# Fitting a nanobody to an anti-anti-sigma factor

A glutamate sits on a strand in the middle of this binding site, with an oppositely charged arginine two positions along and helices and loops around it. It belongs to the target, an anti-anti-sigma factor from Ilumatobacter, possibly one domain of the full protein. All structures and outcomes here were computed, and none was tested in the lab.

Target sequence: MSPLGRIRERGDGTTVVDLDGDADLGALPTLHQLLTRAVDRATNVVLVDLDGLTVLDDAALGLVIGAAAAARRRGVELRLVCTEPRRRERLADTRLDQIVPVDDRTTH

Starting nanobody: QVQLVESGGGLVQAEGSLRLSCLVSGDTSNVFALGWYRQAPGKQREFVARIWNGGETNYADSVRGRFTISKDNSKKTLYLQMGSLQPEDTAVYYCRLSKNRDYWGQGTQVTVSS

Folding the sequences together gives this model.
């Protein structure tokens, strides 16, 4: 089973999830586990970097929204990183970017 | 596009109180949260308090019960009411605005003497 992504710490209370490959129906349990672990580890911010994904299904987006809600209940802010213009347009069309902040590059 | 200016810092004796203000100017559409962070000499910047766009608040354990975050939308001002101050609260306090990116103020010094 190929890993869907990795979790790393930035040292300023930010936990980064670097996603890679296909976030499709078959990957949903793995994605859920990664997001849950990242939210549990974070003390301030979770950055979920979408730029490594080739496929991002609507069901996977649903998991991201759920993770953002779970993070908020813990006082943690979940943010997305997405630099690809078509994907950014899709996030805007679905209004996800009104629910979860979407950065156009990894923060500094 | 967004500017944050903190004020209200200063020297205060232990057990004293201080209120910090953060004036927000520029485009405040689609703000997700506002918050306060602090950085003591030789330490990493740490979270202090956050208020979400819906009014819900979160506090670091070290300040819970002593500090209160609030905002006044008509004045575009975020506040941090700090009570029961201890020398360990000495730091530069920064205002943060969460939007399509993070915006930070330049900070205001708070010094708590014993």
């Amino acid at each position: 089973m190929s890993p869907l992504g990795r979790i790393r710490e930035r040292g300023d209370g930010t936990t980064v999830v670097d996603l890679d490959g296909d976030a499709d129906l078959g990957a949903l349990p793995t994605l859920h586990q990664l997001l849950t672990r990242a939210v549990d580890r974070a003390t301030n911010v979770v950055l979920v970097d979408l730029d490594g994904l080739t496929v991002l299904d609507d069901a996977a987006l649903g998991l991201v929204i759920g993770a953002a809600a779970a993070a908020r209940r813990r006082g943690v802010e979940l943010r997305l990183v997405c630099t690809e213009p078509r994907r950014r347009e899709r996030l805007a069309d679905t209004r996800l970017d009104q629910i979860v902040p979407v950065d156009d590059r990894t923060t500094h | 596009q967004v500017q944050l200016v903190e004020s209200g810092g200063g020297l205060v004796q232990a057990e004293g109180s201080l209120r910090l203000s953060c004036l927000v100017s520029g485009d405040t559409s689609n703000v997700f949260a506002l918050g306060w962070y602090r950085q003591a000499p030789g330490k990493q910047r740490e979270f202090v308090a956050r208020i979400w766009n819906g009014g819900e608040t979160n506090y670091a354990d070290s300040v819970r019960g002593r500090f209160t975050i609030s905002k006044d939308n008509s004045k575009k001002t975020l506040y941090l009411q700090m009570g029961s101050l201890q020398p360990e609260d000495t730091a530069v306090y920064y205002c943060r605005l969460s939007k399509n990116r993070d915006y930070w103020g330049q900070g205001t010094q708070v010094t708590v003497s014993s």

Numbering runs sequentially along each chain, with no antibody scheme. In the starting model, the nanobody's CDR3 met that strand pair, target Glu77 and Arg79. CDR1 rested on target Gln98 through Pro101, CDR2 faced helical Arg72 and the loop after it, and the framework reached target Asn44 and Gly11. Every mutation was made in the nanobody, and each mutant was built from and compared with the current lead.

## p.Asn100Phe

Asn100, in CDR3, only grazed target Arg79, Val102 and Asp103. Replacing it with phenylalanine was predicted to be strongly deleterious, leaving no reliable binding pose. Such light contacts explain little, though a bulky ring may have suited this charged patch poorly.

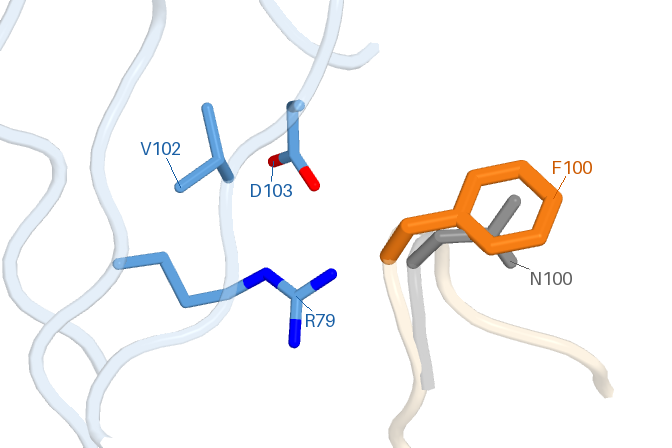
p.Asn100Phe laid onto the lead's pose, with the old side chain gray, the new one orange and target Arg79, Val102 and Asp103 blue. Here and below, any dashes link polar atoms that lie close in one sampled model; the description keeps to bonds found in a majority of the models.

## p.Phe32Leu, p.Asn58Gln and p.Ser98Tyr

Phe32 in CDR1 lay against target Gln98, Ile99, Val100 and Pro101. Asn58 in CDR2 touched target Gly75, and Ser98 in CDR3 hydrogen-bonded to Glu77 and Arg79. Together, the mutations were predicted to be severely deleterious. The complex became uncertain, perhaps because leucine covered less surface or tyrosine crowded the strand.

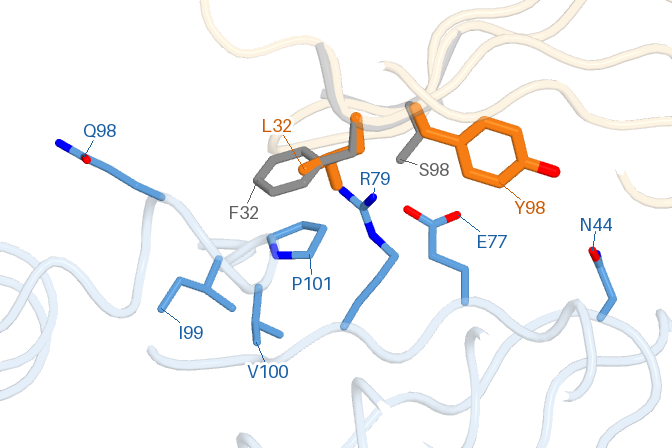
p.Phe32Leu and p.Ser98Tyr overlaid on the lead's pose, near target Glu77, Arg79 and Gln98 through Pro101.

## p.Ser29Phe

Ser29 in CDR1 had no consistent contact with the target. Phenylalanine here was predicted to be highly deleterious, with no convincing pose. The contacts offer no explanation, although a change in loop shape is possible.

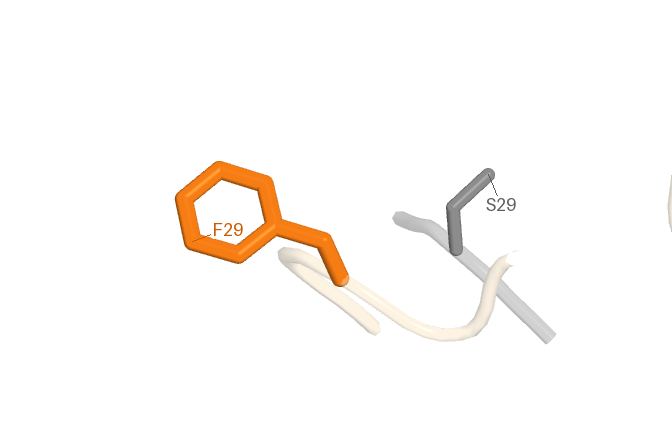
p.Ser29Phe, with no target residue close enough to draw.

## p.Glu56Thr

Glu56 in CDR2 formed a salt bridge with target Arg72. The threonine mutant was predicted to be deleterious and could not be placed with confidence. A short, uncharged side chain probably left the arginine without a partner, and nothing else changed to compensate.

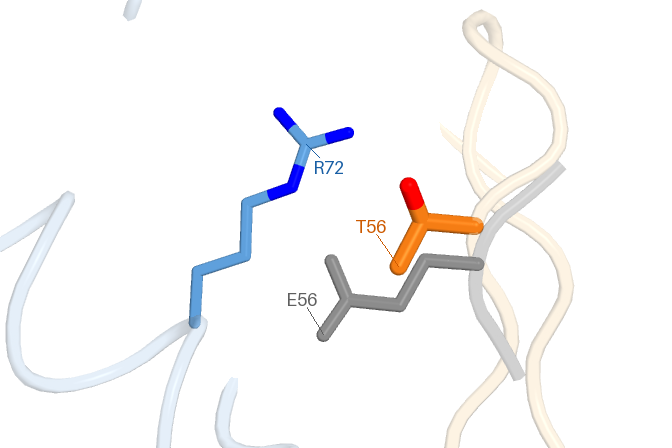
p.Glu56Thr beside target Arg72.

## p.Ala33Asn

Ala33 in CDR1 made no lasting contact with the target. Asparagine in its place was predicted to be beneficial, and this mutant became the current lead. Asn33 hydrogen-bonded to target Glu77. Its amide can donate to a carboxylate, as alanine's methyl cannot, which likely explains the gain.

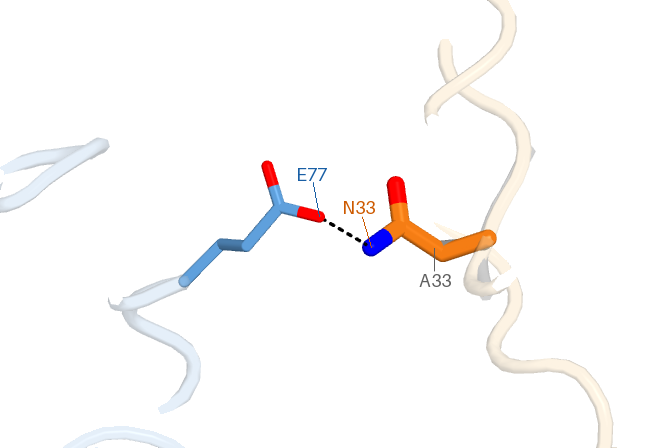
p.Ala33Asn beside target Glu77.

## p.Leu34Met

Neighbouring Leu34 in CDR1 did not engage the target. Swapping it for methionine was predicted to be neutral, so leucine stayed. Met34 made no regular contact either, and the interface presumably felt little of this hydrophobic exchange.

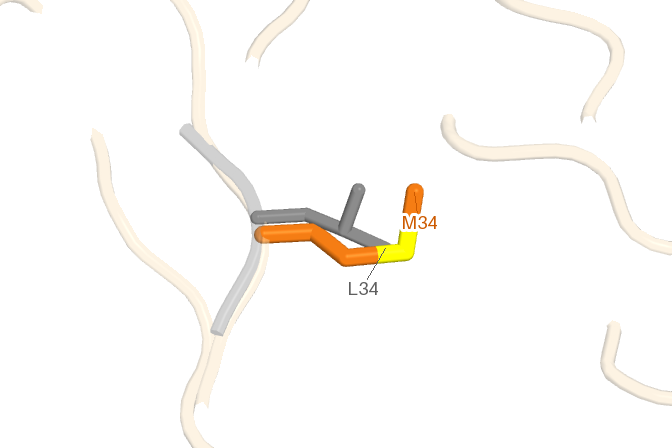
p.Leu34Met, with no target residue within drawing range.

## p.Phe32Asn and p.Arg101Tyr

Phe32 covered target Gln98 through Pro101, while Arg101 in CDR3 brushed target Arg79 and Asp103. The pair of mutations was predicted to be deleterious. Tyr101 gained packing and a hydrogen bond with target Asp104, but Asn32 retained only Pro101. Losing the ring's broad nonpolar contact may have outweighed the gain, though neither mutation was tried alone.

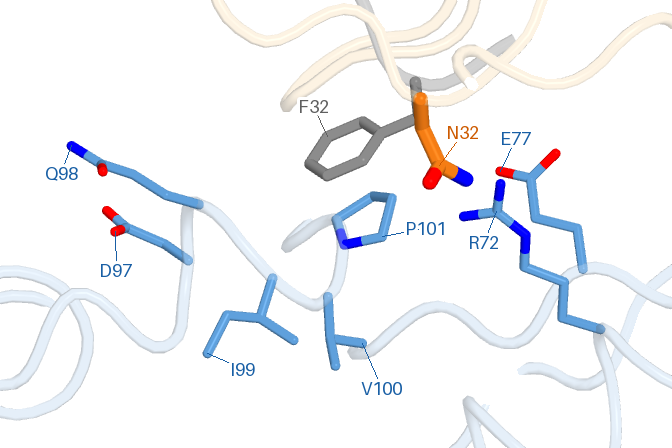
p.Phe32Asn with target residues including Gln98, Ile99, Val100 and Pro101.

## p.Asn33His and p.Trp52Arg

Asn33 bonded to target Glu77, and Trp52 in CDR2 lay across Arg72, Val76 and Glu77. This mutant was predicted to be strongly deleterious and had no dependable pose. Arginine would replace a flat packing surface with a positive charge near target Arg72, while histidine might miss asparagine's bonding geometry.

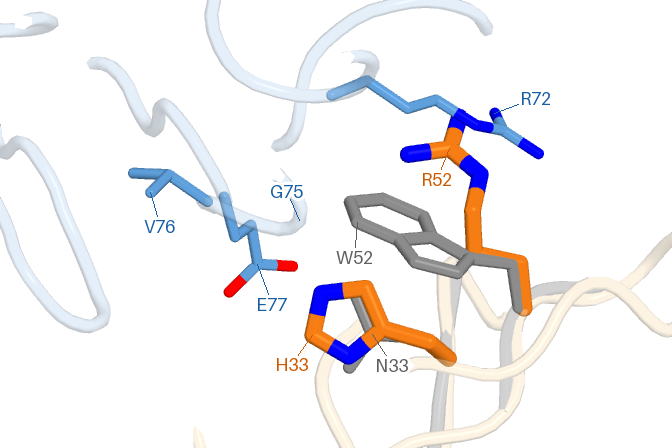
p.Trp52Arg and p.Asn33His superimposed on the lead's pose, near target Arg72, Gly75, Val76 and Glu77.

## p.Asn53Ile, p.Thr57Ile and p.Ser98Asn

Asn53 and Thr57 in CDR2 stood clear of steady target contact, whereas Ser98 linked target Glu77 and Arg79. The combination was predicted to be highly deleterious, and its placement was unclear. Asparagine may have been too long for serine's spot, or the isoleucines may have disturbed CDR2.

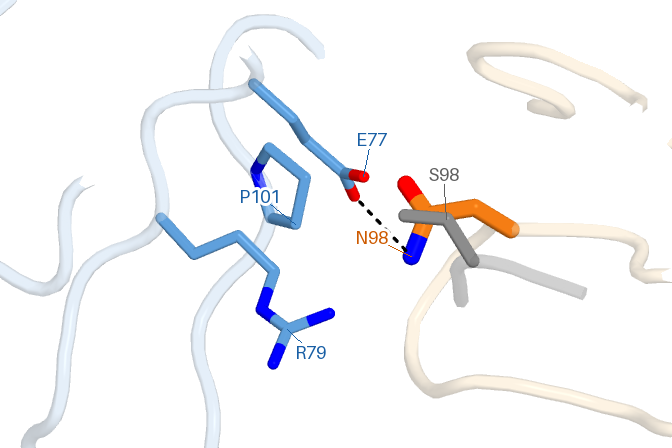
p.Ser98Asn near target Glu77, Arg79 and Pro101.

## p.Glu56Gln, p.Arg96Glu and p.Lys99Glu

Glu56 paired with target Arg72. In CDR3, Arg96 formed a salt bridge with target Glu77 despite lying near positive Arg79, and the backbone of Lys99 hydrogen-bonded to Arg79. Changing all three was predicted to be severely deleterious. No trustworthy pose emerged, plausibly because both salt bridges were forfeited and Glu96 would repel target Glu77.

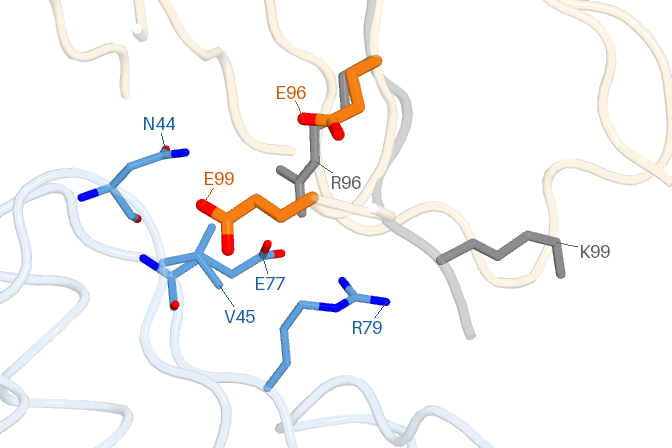
p.Lys99Glu and p.Arg96Glu laid onto the lead's pose, near target Asn44, Val45, Glu77 and Arg79.

## p.Phe32Trp, p.Asn58Arg and p.Asn100Val

Phe32 rested on target Gln98 through Pro101, and Asn58 on Gly75. Asn100 skimmed target Arg79 and Val102 through Asp104. These mutations were jointly predicted to be strongly deleterious, with no settled pose. Tryptophan and arginine may have been too large, and valine, like phenylalanine earlier, removed the polar amide at position 100.

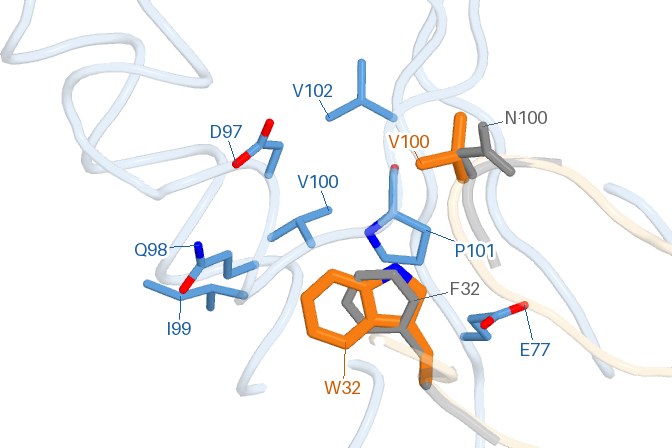
p.Phe32Trp and p.Asn100Val overlaid on the lead's pose, near target Glu77 and Asp97 through Val102.

## p.Glu56Tyr and p.Lys99Trp

Glu56 held target Arg72, and Lys99 met Arg79 through its backbone. Aromatics at both positions were predicted to be highly deleterious, leaving the binding mode unresolved. Tyrosine gave up the salt bridge, and tryptophan's bulk may have shifted the CDR3 backbone.

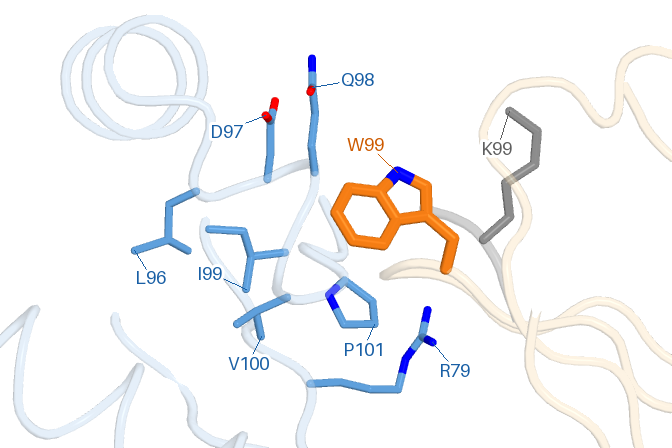
p.Lys99Trp superimposed on the lead's pose, near target Arg79 and Leu96 through Pro101.

## p.Asn33Tyr and p.Ser98Pro

Asn33 and Ser98 both hydrogen-bonded to target Glu77, with Ser98 also reaching Arg79. The double mutant was predicted to be severely deleterious and lacked a credible pose. Proline has no hydroxyl and tyrosine is much longer than asparagine, so both links to the glutamate were probably lost.

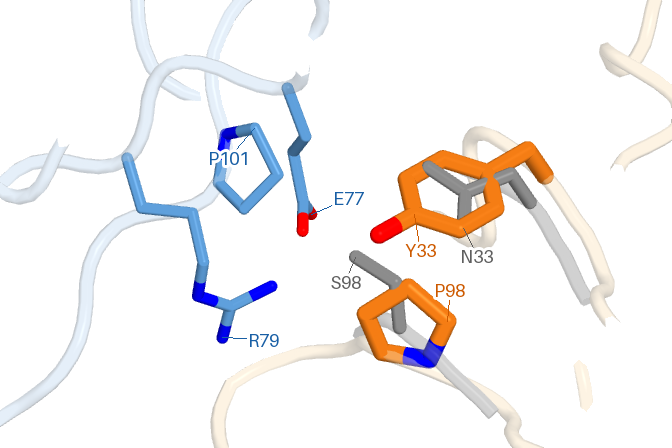
p.Ser98Pro and p.Asn33Tyr near target Glu77, Arg79 and Pro101.

## p.Arg101Lys and p.Asp102Glu

Arg101 lightly touched target Arg79 and Asp103. Nanobody Asp102, also in CDR3, formed a salt bridge with Arg79 but sat near negative Glu77. These conservative swaps were predicted to be beneficial, and both entered the current lead.

Lys101 kept the same faint contacts. Glu102 lay against Arg79, with neither the salt bridge nor the close approach to Glu77. Relief of repulsion may have helped, although the mutations were not separated.

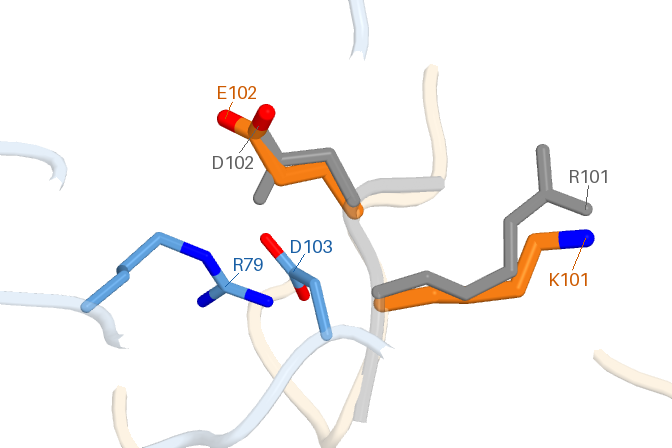
p.Asp102Glu and p.Arg101Lys near target Arg79 and Asp103.

## p.Gly54Asn, p.Glu56Ala and p.Lys101Asn

In CDR2, Gly54 grazed target Arg72 while Glu56 formed the salt bridge to it. Lys101 only skimmed target Arg79 and Asp103. The triple mutant was predicted to be beneficial and became the current lead.

Ala56 hardly reached Arg72, but Asn54 now hydrogen-bonded to it, possibly supplying the compensation that p.Glu56Thr lacked. The backbone of Asn101 bonded to target Arg79, Asp103 and the Val102 backbone, and the residue also bonded to both the backbone and side chain of Asp104. Unchanged Asn100 gained hydrogen bonds to the backbones of target Asp97 and Val102. CDR3 seemed to have settled closer against the target's loop, but no single mutation can take the credit.

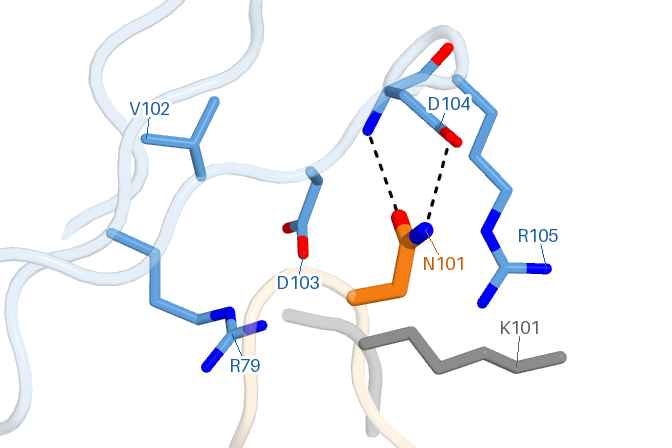
p.Lys101Asn beside target Arg79 and Val102 through Arg105.

## p.Phe32Asn and p.Ser98Gly

Phe32 still covered target Gln98 through Pro101, and Ser98 still bridged Glu77 and Arg79. Shrinking both was predicted to be strongly deleterious, and the pose became unreliable. Removing the ring and the hydroxyl together probably weakened neighbouring anchors.

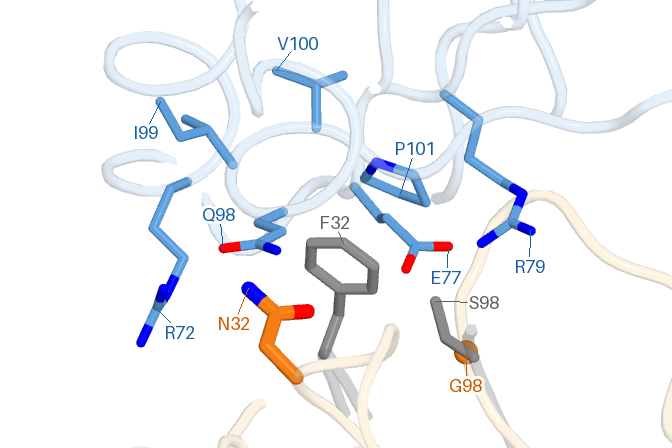
p.Phe32Asn and p.Ser98Gly laid onto the lead's pose, near target Glu77, Arg79 and Gln98 through Pro101.

## What this target wants

The best design carried p.Ala33Asn, p.Gly54Asn, p.Glu56Ala, p.Arg101Asn (by way of lysine) and p.Asp102Glu. It was predicted to be far better than the start, with a confidently modelled interface.

Final nanobody: QVQLVESGGGLVQAEGSLRLSCLVSGDTSNVFNLGWYRQAPGKQREFVARIWNNGATNYADSVRGRFTISKDNSKKTLYLQMGSLQPEDTAVYYCRLSKNNEYWGQGTQVTVSS

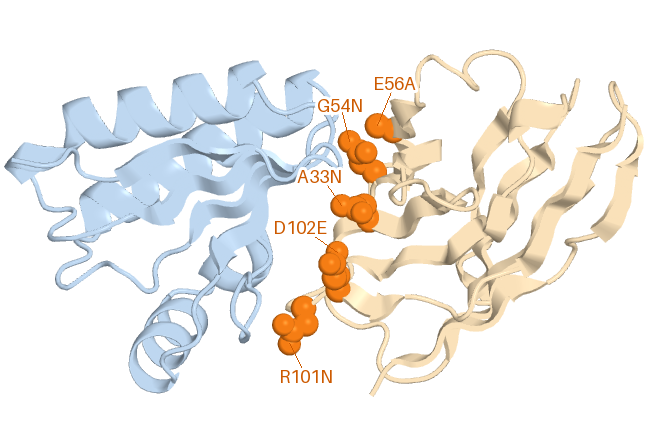
The final complex, with the target pale blue, the nanobody pale orange and side chains that differ from the start as orange spheres.

The predictions favored compact polar side chains at the target's strand: nanobody Asn33 and Ser98 for Glu77, with Ser98 also serving Arg79 and Arg96 supplying a positive charge. They favored asparagines at nanobody positions 100 and 101 along the target's Val102 to Asp104 loop, and a partner for target Arg72, either Glu56 or, in the best design, Asn54.

Aromatic packing came from nanobody Phe32 on target Gln98 through Pro101, and from Trp52 on Arg72 and Gly75 through Glu77. Tyr37, Phe47 and Arg50 met target Asn44 but were never varied.

The predictions argued against replacing Phe32, Trp52 or Ser98, although these were only changed alongside other positions. They also disfavored phenylalanine at nanobody position 29 or 100 and, more tentatively, negative charge close to target Glu77 or leaving Arg72 without a polar partner.